Mutating a minibinder against human cadherin-related family member 2

Target, cadherin domain: LANMTSVILPEDLPVGAQAFWLVAEDQDNDPLTYGMSGPNAYFFAVTPKTGEVKLASALDYETLYTFKVTISVSDPYIQVQREMLVIVEDRNDNAPVF

Starting binder, 83 residues: SGKKYFLFLFLKPDKNGRKVLYVYPVYFNGEDAEFVKKNMKEMIEALRRLSKEDPELYEEIVDLLEKDPKEFLRRIKEIVKRR

Here is the predicted structure of the unmutated complex.
């Protein structure tokens, strides 16, 4: 299933920890502003100028193990958006068992 | 928990001249992740400069994000560390 951009985060990632980084390049060297939207975007806090994304609400695999957020990047002329799938990884105290 | 995800976002024109956002989710760990975190601004600036100075090499390197992220990082480290 390679049709959706996704990231995997551990459910025990602490609130306030860095979740991932948005790293954008614009060939025209326009200033970029990062954003995130959607009903589950509240899980994250995005720094608009840097693209640093920190966890803002606790993850819980049993409650919600996958959800979508919409990433946005804006320059002075346009805003573009892409959906991303977040996959919450179950606790590591259940290491692989044969 | 050791995985560090970086979403590389490229805002570039498609065949119709409209800017489109290309997204490459890439996982790095250990020293590679630390390099990307510490050099993010320099990496962005190097890629932007490369897109103007050598567009063919730029596209080659960007394509590595999808095909071979470790090789992408190896190539970008050389570009960022040049004087």
């Amino acid at each position: 299933l390679a049709n959706m951009t996704s990231v995997i985060l551990p459910e025990d990632l602490p609130v306030g920890a860095q979740a991932f980084w948005l790293v954008a390049e614009d060939q025209d060297n326009d200033p970029l502003t990062y954003g995130m939207s959607g009903p589950n975007a509240y899980f994250f806090a995005v720094t608009p100028k840097t693209g640093e994304v920190k966890l803002a609400s606790a993850l819980d695999y049993e409650t919600l193990y996958t959800f979508k957020v919409t990433i946005s990047v804006s320059d002075p002329y346009i805003q573009v958006q892409r959906e991303m799938l977040v996959i919450v990884e179950d606790r590591n105290d259940n290491a692989p068992v044969f | 928990s050791g995985k560090k995800y970086f979403l590389f976002l490229f805002l570039k024109p498609d065949k119709n001249g409209r800017k489109v956002l290309y997204v490459y989710p890439v996982y790095f760990n250990g020293e590679d992740a630390e390099f990307v975190k510490k050099n993010m601004k320099e990496m962005i600036e190097a890629l932007r400069r490369l897109s103007k100075e050598d567009p063919e090499l730029y596209e080659e390197i960007v394509d590595l994000l999808e095909k071979d992220p470790k090789e992408f990082l190896r190539r970008i480290k050389e570009i960022v560390k040049r004087r």

All structures and outcomes here come from computer prediction, not laboratory measurement.

1. Does P25S compromise predicted binding relative to the starting design? No, it's an improvement. Proline, in the binder's second strand, rests against target T5; serine instead hydrogen-bonds to the backbone of target S6, which may secure this edge of the interface. Binder V23 and K52 also gain contacts, while binder L21 loses its packing against target R82. This mutant becomes the incumbent, the design that subsequent mutations build on and are judged against.

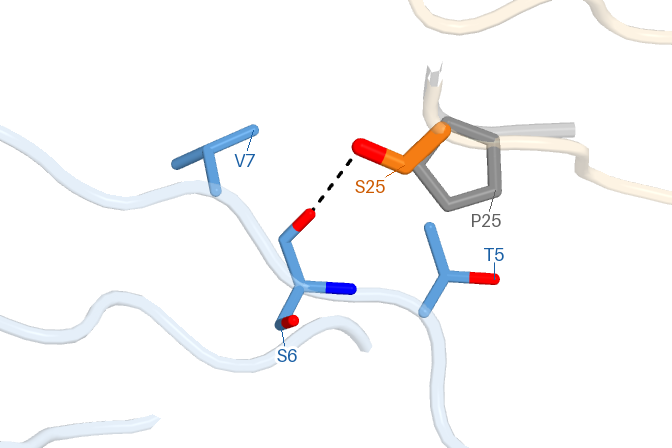
P25S beside target T5, S6 and V7, with the old side chain gray, the new one orange and target residues blue. Dashes in these pictures mark polar contacts in a single prediction; only those that persist from model to model count as bonds in the text.

2. Is K4Q deleterious to predicted binding? No, it is about neutral. In the first strand, lysine and glutamine both lie against target W21, so the charge seems dispensable. The incumbent keeps K4.

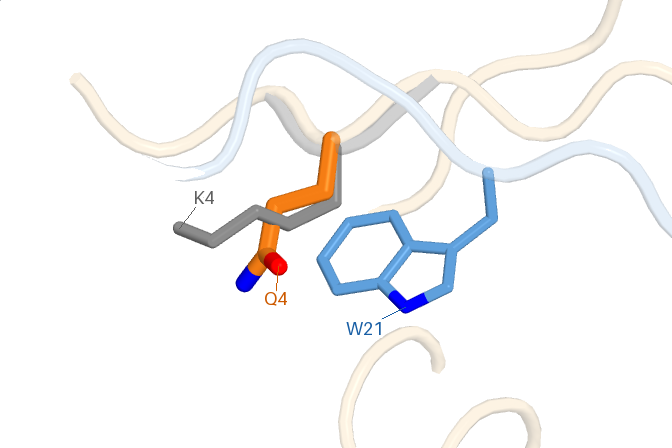
K4Q beside target W21.

3. What's the verdict on F6L/L9I? Very unfavourable, with much weaker predicted binding. Both positions are in the first strand, where F6 meets target W21 and L9 nestles among target L22, V23, A24 and Y34. The mutant cannot be placed reliably on the target, so there are no new contacts to interpret, and neither mutation can be singled out.

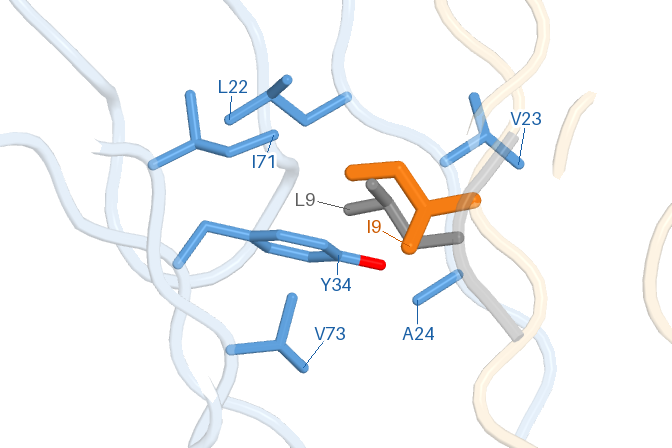
L9I with target L22, V23, A24, Y34, I71 and V73.

4. Will the target be bound less tightly after L7K? Yes, far less tightly, the model predicts. Leucine sits in a largely hydrophobic patch of target T5, V7, F20, L22 and M84. Lysine preserves the backbone pairing and hydrogen-bonds to target T5 and S6, but gives up V7 and F20. The new bonds probably cannot repay the cost of putting a charge in such greasy surroundings.

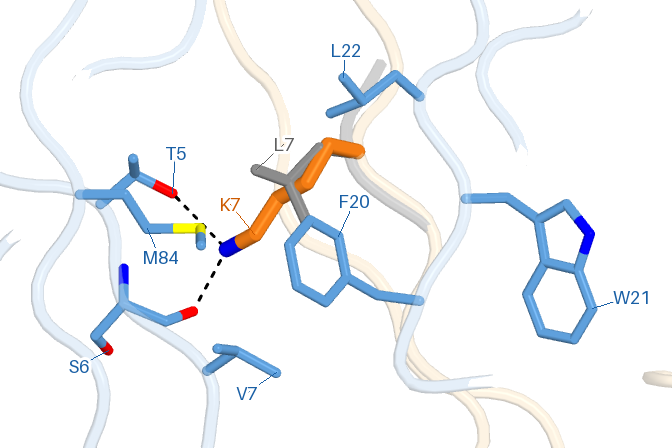
L7K with target T5, S6, V7, F20, L22 and M84.

5. Where does the F10H mutant stand relative to the incumbent? Far behind in predicted binding. Phenylalanine, in the first strand, lies against target E25, and histidine hydrogen-bonds to it instead. Binder Y58 gains packing on E25, but binder R48 loses it, and binder K52 loses its bond to target Q27. A large nonpolar ring may support this region better than an extra hydrogen bond does.

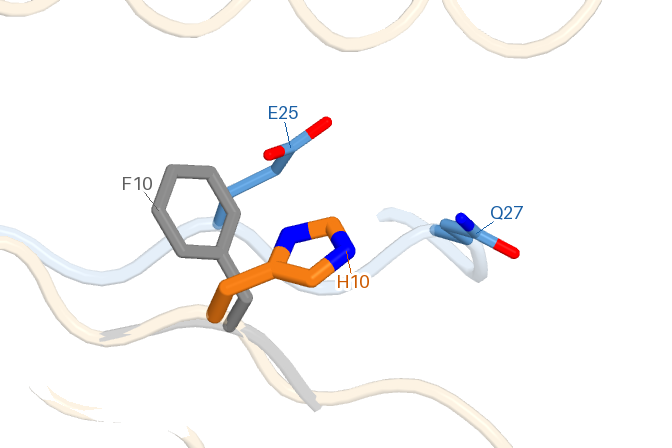
F10H beside target E25 and Q27.

6. Does L7M/I44T reduce how well the binder holds the target? Yes, the predicted hold is reduced. Methionine reproduces all of leucine's contacts. In the first helix, I44 spans target V23, A24 and E25, whereas the smaller, polar threonine reaches only E25. That lost cover is a plausible cause, though the two mutations are not separated.

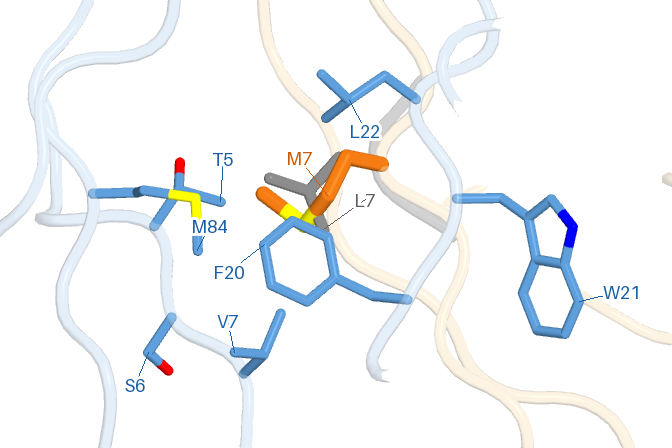
L7M with target T5, V7, F20, L22 and M84.

7. Does L9F/I44M compromise predicted binding? Yes, it does. Methionine retains isoleucine's partners. Phenylalanine trades target Y34 for I71 and V73, while the binder's V23 and L21 lose their contacts with those same two residues. The ring may be displacing its neighbours, but methionine could share the blame.

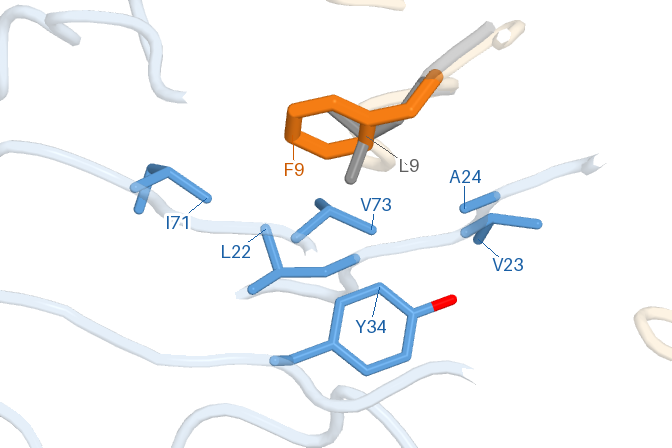
L9F with target L22, V23, A24, Y34, I71 and V73.

8. Is Y5I/L9V deleterious to predicted binding? Yes, severely. Both first-strand positions keep their backbone hydrogen bonds. Isoleucine still touches target V7 but exchanges I8 for F20, and valine packs only against target A24, losing L22, V23 and Y34. Despite some new contacts from the second strand, an underfilled pocket at position 9 may be costly, although Y5I may contribute too.

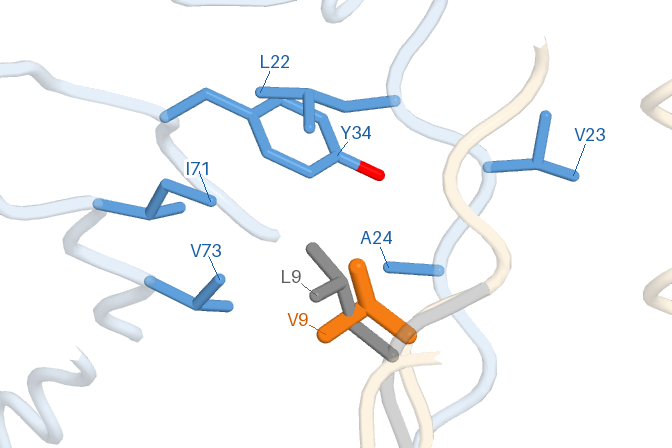
L9V with target L22, V23, A24, Y34, I71 and V73.

9. What's the verdict on F6V? Very unfavourable: predicted binding falls sharply. Phenylalanine lies against target W21, whereas valine touches target V23 instead. Binder K4 also loses W21, and binder F8 loses target V23. Valine seems too small to replace the ring-to-ring packing that holds this stretch in place.

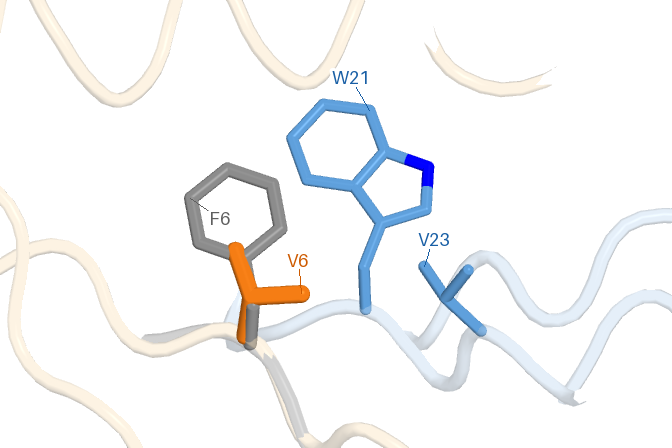
F6V beside target W21 and V23.

10. Will the target be bound less tightly after S25N/I44V? Yes, less tightly, according to the prediction. Asparagine maintains serine's hydrogen bond to the backbone of target S6. Valine, one carbon smaller than isoleucine, no longer reaches target V23, and the binder's own V23 loses target I71. Thinner hydrophobic packing could explain the decline, without clearing either mutation.

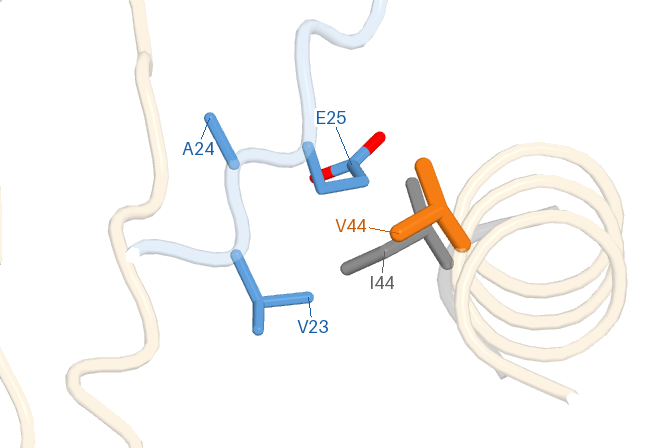
I44V beside target V23, A24 and E25.

11. Where does the F6R mutant stand relative to the incumbent? Far behind in the prediction. Phenylalanine's packing on target W21 gives way to a complex too uncertain to read. Arginine can stack on tryptophan, but a flexible, charged chain is apparently no substitute for the aromatic ring here.

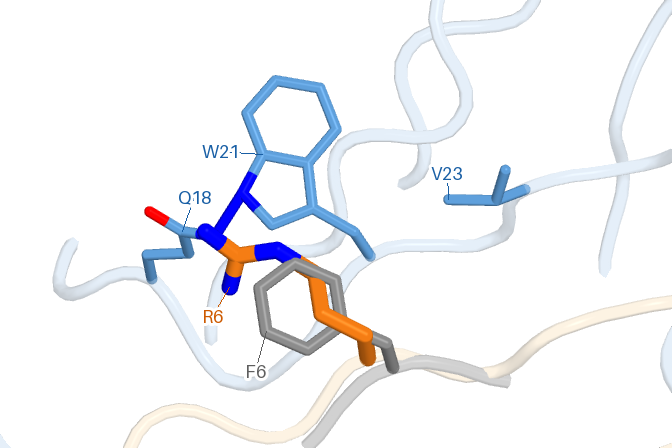
F6R with target Q18, W21 and V23.

12. Does Y58V loosen the binder's hold? Yes, the predicted hold is much weaker. Tyrosine reaches from the second helix to hydrogen-bond with target E25. Valine makes no lasting contact with the target, and binder K52 loses its bond to target Q27. A short, nonpolar side chain presumably deprives E25 of a useful partner.

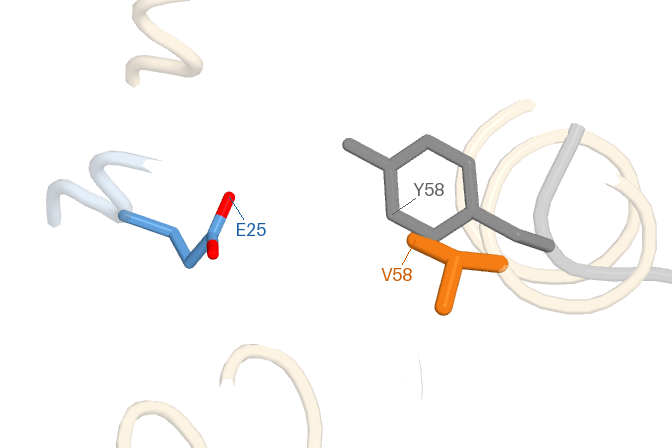
Y58V near target E25.

13. Does V20E/Y58K compromise predicted binding? No, it's an improvement. Lysine replaces tyrosine's hydrogen bond to target E25 with a salt bridge. In the second strand, V20 has no stable target contact, and glutamate only grazes target R82. Binder K52 again loses its bond to target Q27, so that bond appears dispensable. The salt bridge is an attractive explanation, but neither mutation is tested alone. Both are carried into the new incumbent.

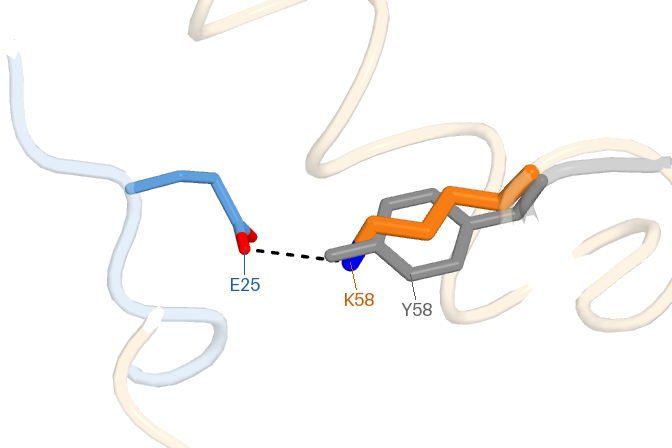
Y58K near target E25.

14. Is M40P deleterious to predicted binding? Yes, it is. Methionine extends from the first helix onto target W21 and V23, and proline holds neither. Binder L7 picks up target F20, while binder R48 loses target Q27. Proline probably costs hydrophobic cover and may also strain the helix.

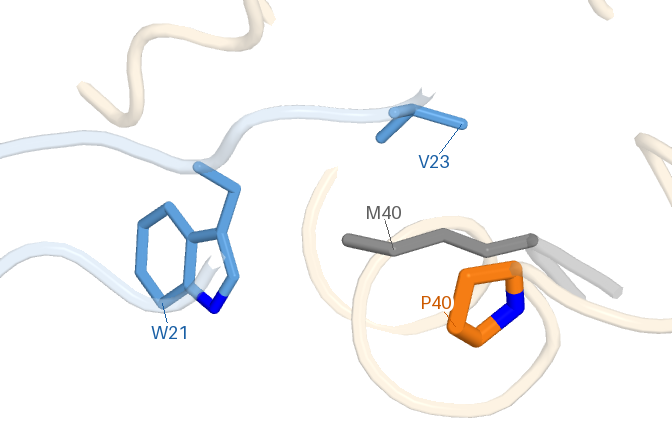
M40P near target W21 and V23.

15. What's the verdict on Y5F? Neutral, with predicted binding about unchanged. Either ring lies against target V7 and I8 while the backbone pairs with target W21, so the hydroxyl seems to add little. The incumbent keeps Y5.

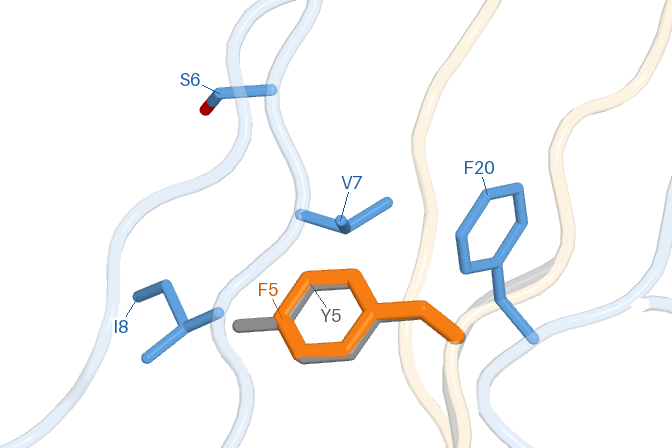
Y5F with target S6, V7, I8 and F20.

16. Will the target be bound less tightly after L47I? Yes, it is expected to be held far less tightly. Leucine, in the first helix, just brushes target E25, and isoleucine makes fuller contact. Binder L11 loses target V73 and binder R48 loses target Q27, but these small shifts hardly explain so large a drop. Branching near the backbone may disturb the binder's own packing.

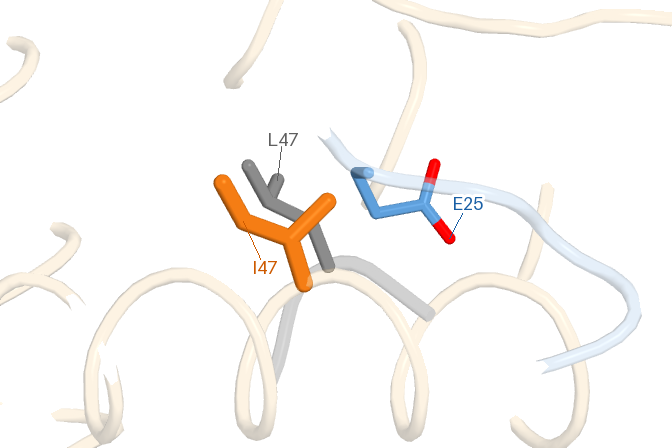
L47I near target E25.

17. Where does the K4Q/M40P mutant stand relative to the incumbent? Behind it in predicted binding. Glutamine maintains the contact with target W21, but proline again abandons target W21 and V23, and binder L9 loses target Y34. Given the earlier single mutants, proline is the likelier cause.

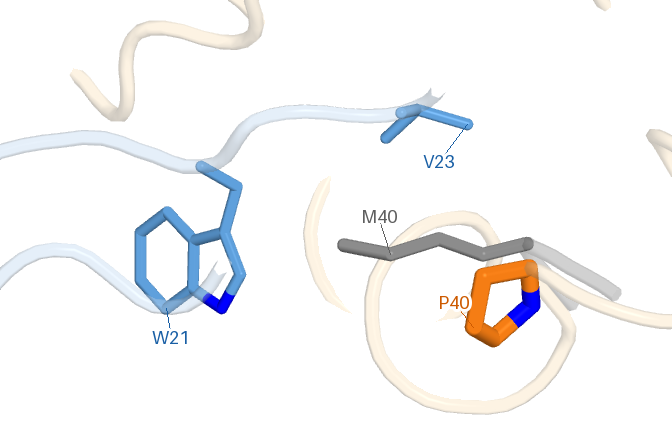
M40P, in the K4Q/M40P mutant, near target W21 and V23.

18. Does K37R/M40P reduce how well the binder holds the target? No, the predicted hold is about the same. In the first helix, arginine lies against target W21 as lysine does, while proline only skims target V23. Since M40P alone is predicted to weaken binding, arginine appears to compensate, perhaps by stacking its flat end on the tryptophan. The incumbent stays unchanged.

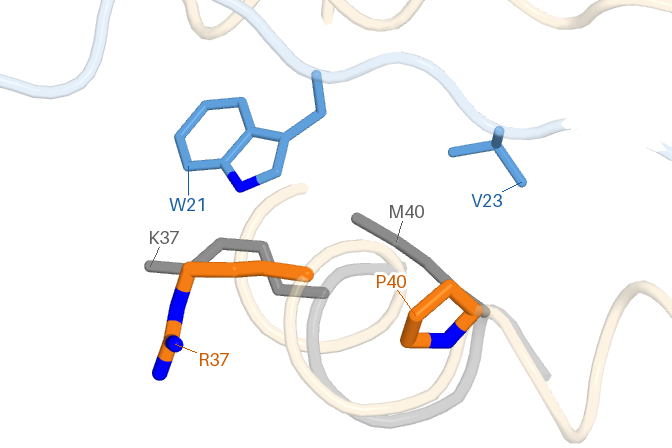
K37R/M40P near target W21 and V23.

19. Does I44Y compromise predicted binding? Yes, greatly. Tyrosine keeps isoleucine's contacts with target V23, A24 and E25 and adds a hydrogen bond to the V23 backbone. Binder L11 loses target V73 and binder L7 gains target F20. The contacts offer no clear explanation, though the ring may be too bulky for this space.

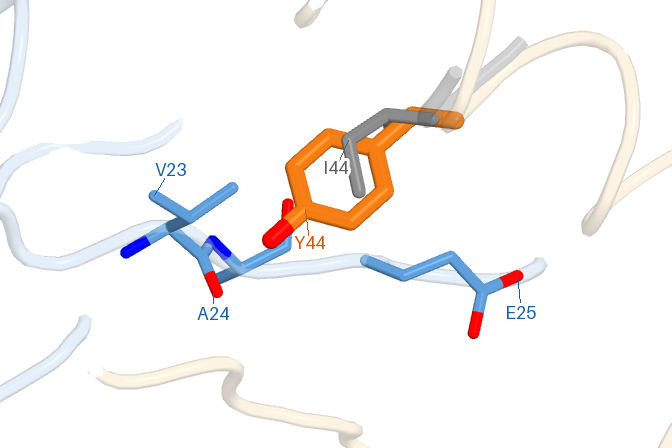
I44Y beside target V23, A24 and E25.

The best design overall carries V20E/P25S/Y58K, and is predicted to bind far better than the starting design, with a confidently modelled interface.

Final binder: SGKKYFLFLFLKPDKNGRKELYVYSVYFNGEDAEFVKKNMKEMIEALRRLSKEDPELKEEIVDLLEKDPKEFLRRIKEIVKRR

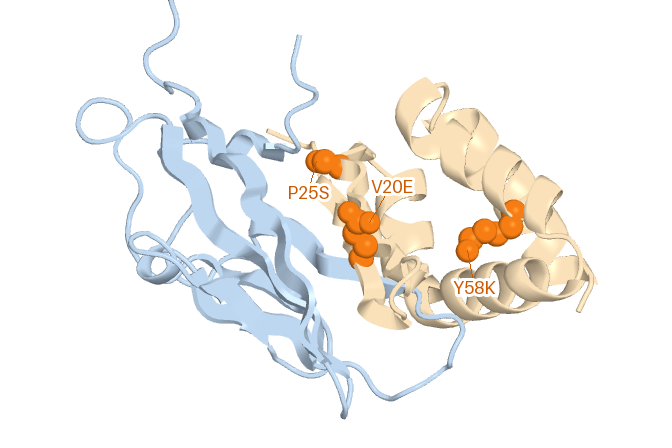
The final complex, with the target pale blue, the binder pale orange and the side chains that differ from the start as orange spheres.

What does this target want from a binder? The predictions favor a strand that pairs its backbone with target W21, V23 and E25 through binder positions 5, 7, 9 and 11, and carries well-fitted hydrophobic side chains. Tyrosine or phenylalanine serves at 5, phenylalanine at 6 against target W21, and phenylalanine at 10 against target E25. Leucine suits the hydrophobic patches at 7 and 9, although replacements at 9 are tested only in double mutants. The first helix does well with M40, I44 and L47.

Around this core, the favored design offers serine at 25 to the target S6 backbone and lysine at 58 to target E25, the latter accompanied by binder E20. Binder K19, never mutated, forms salt bridges with target D26, D28 and D75. The predictions argue against a charge at 6 or 7, a small side chain at 6 or 58, histidine at 10, tyrosine at 44, isoleucine at 47, and proline at 40 without compensation. They give little reason to trade snug hydrophobic packing in the core for an extra hydrogen bond.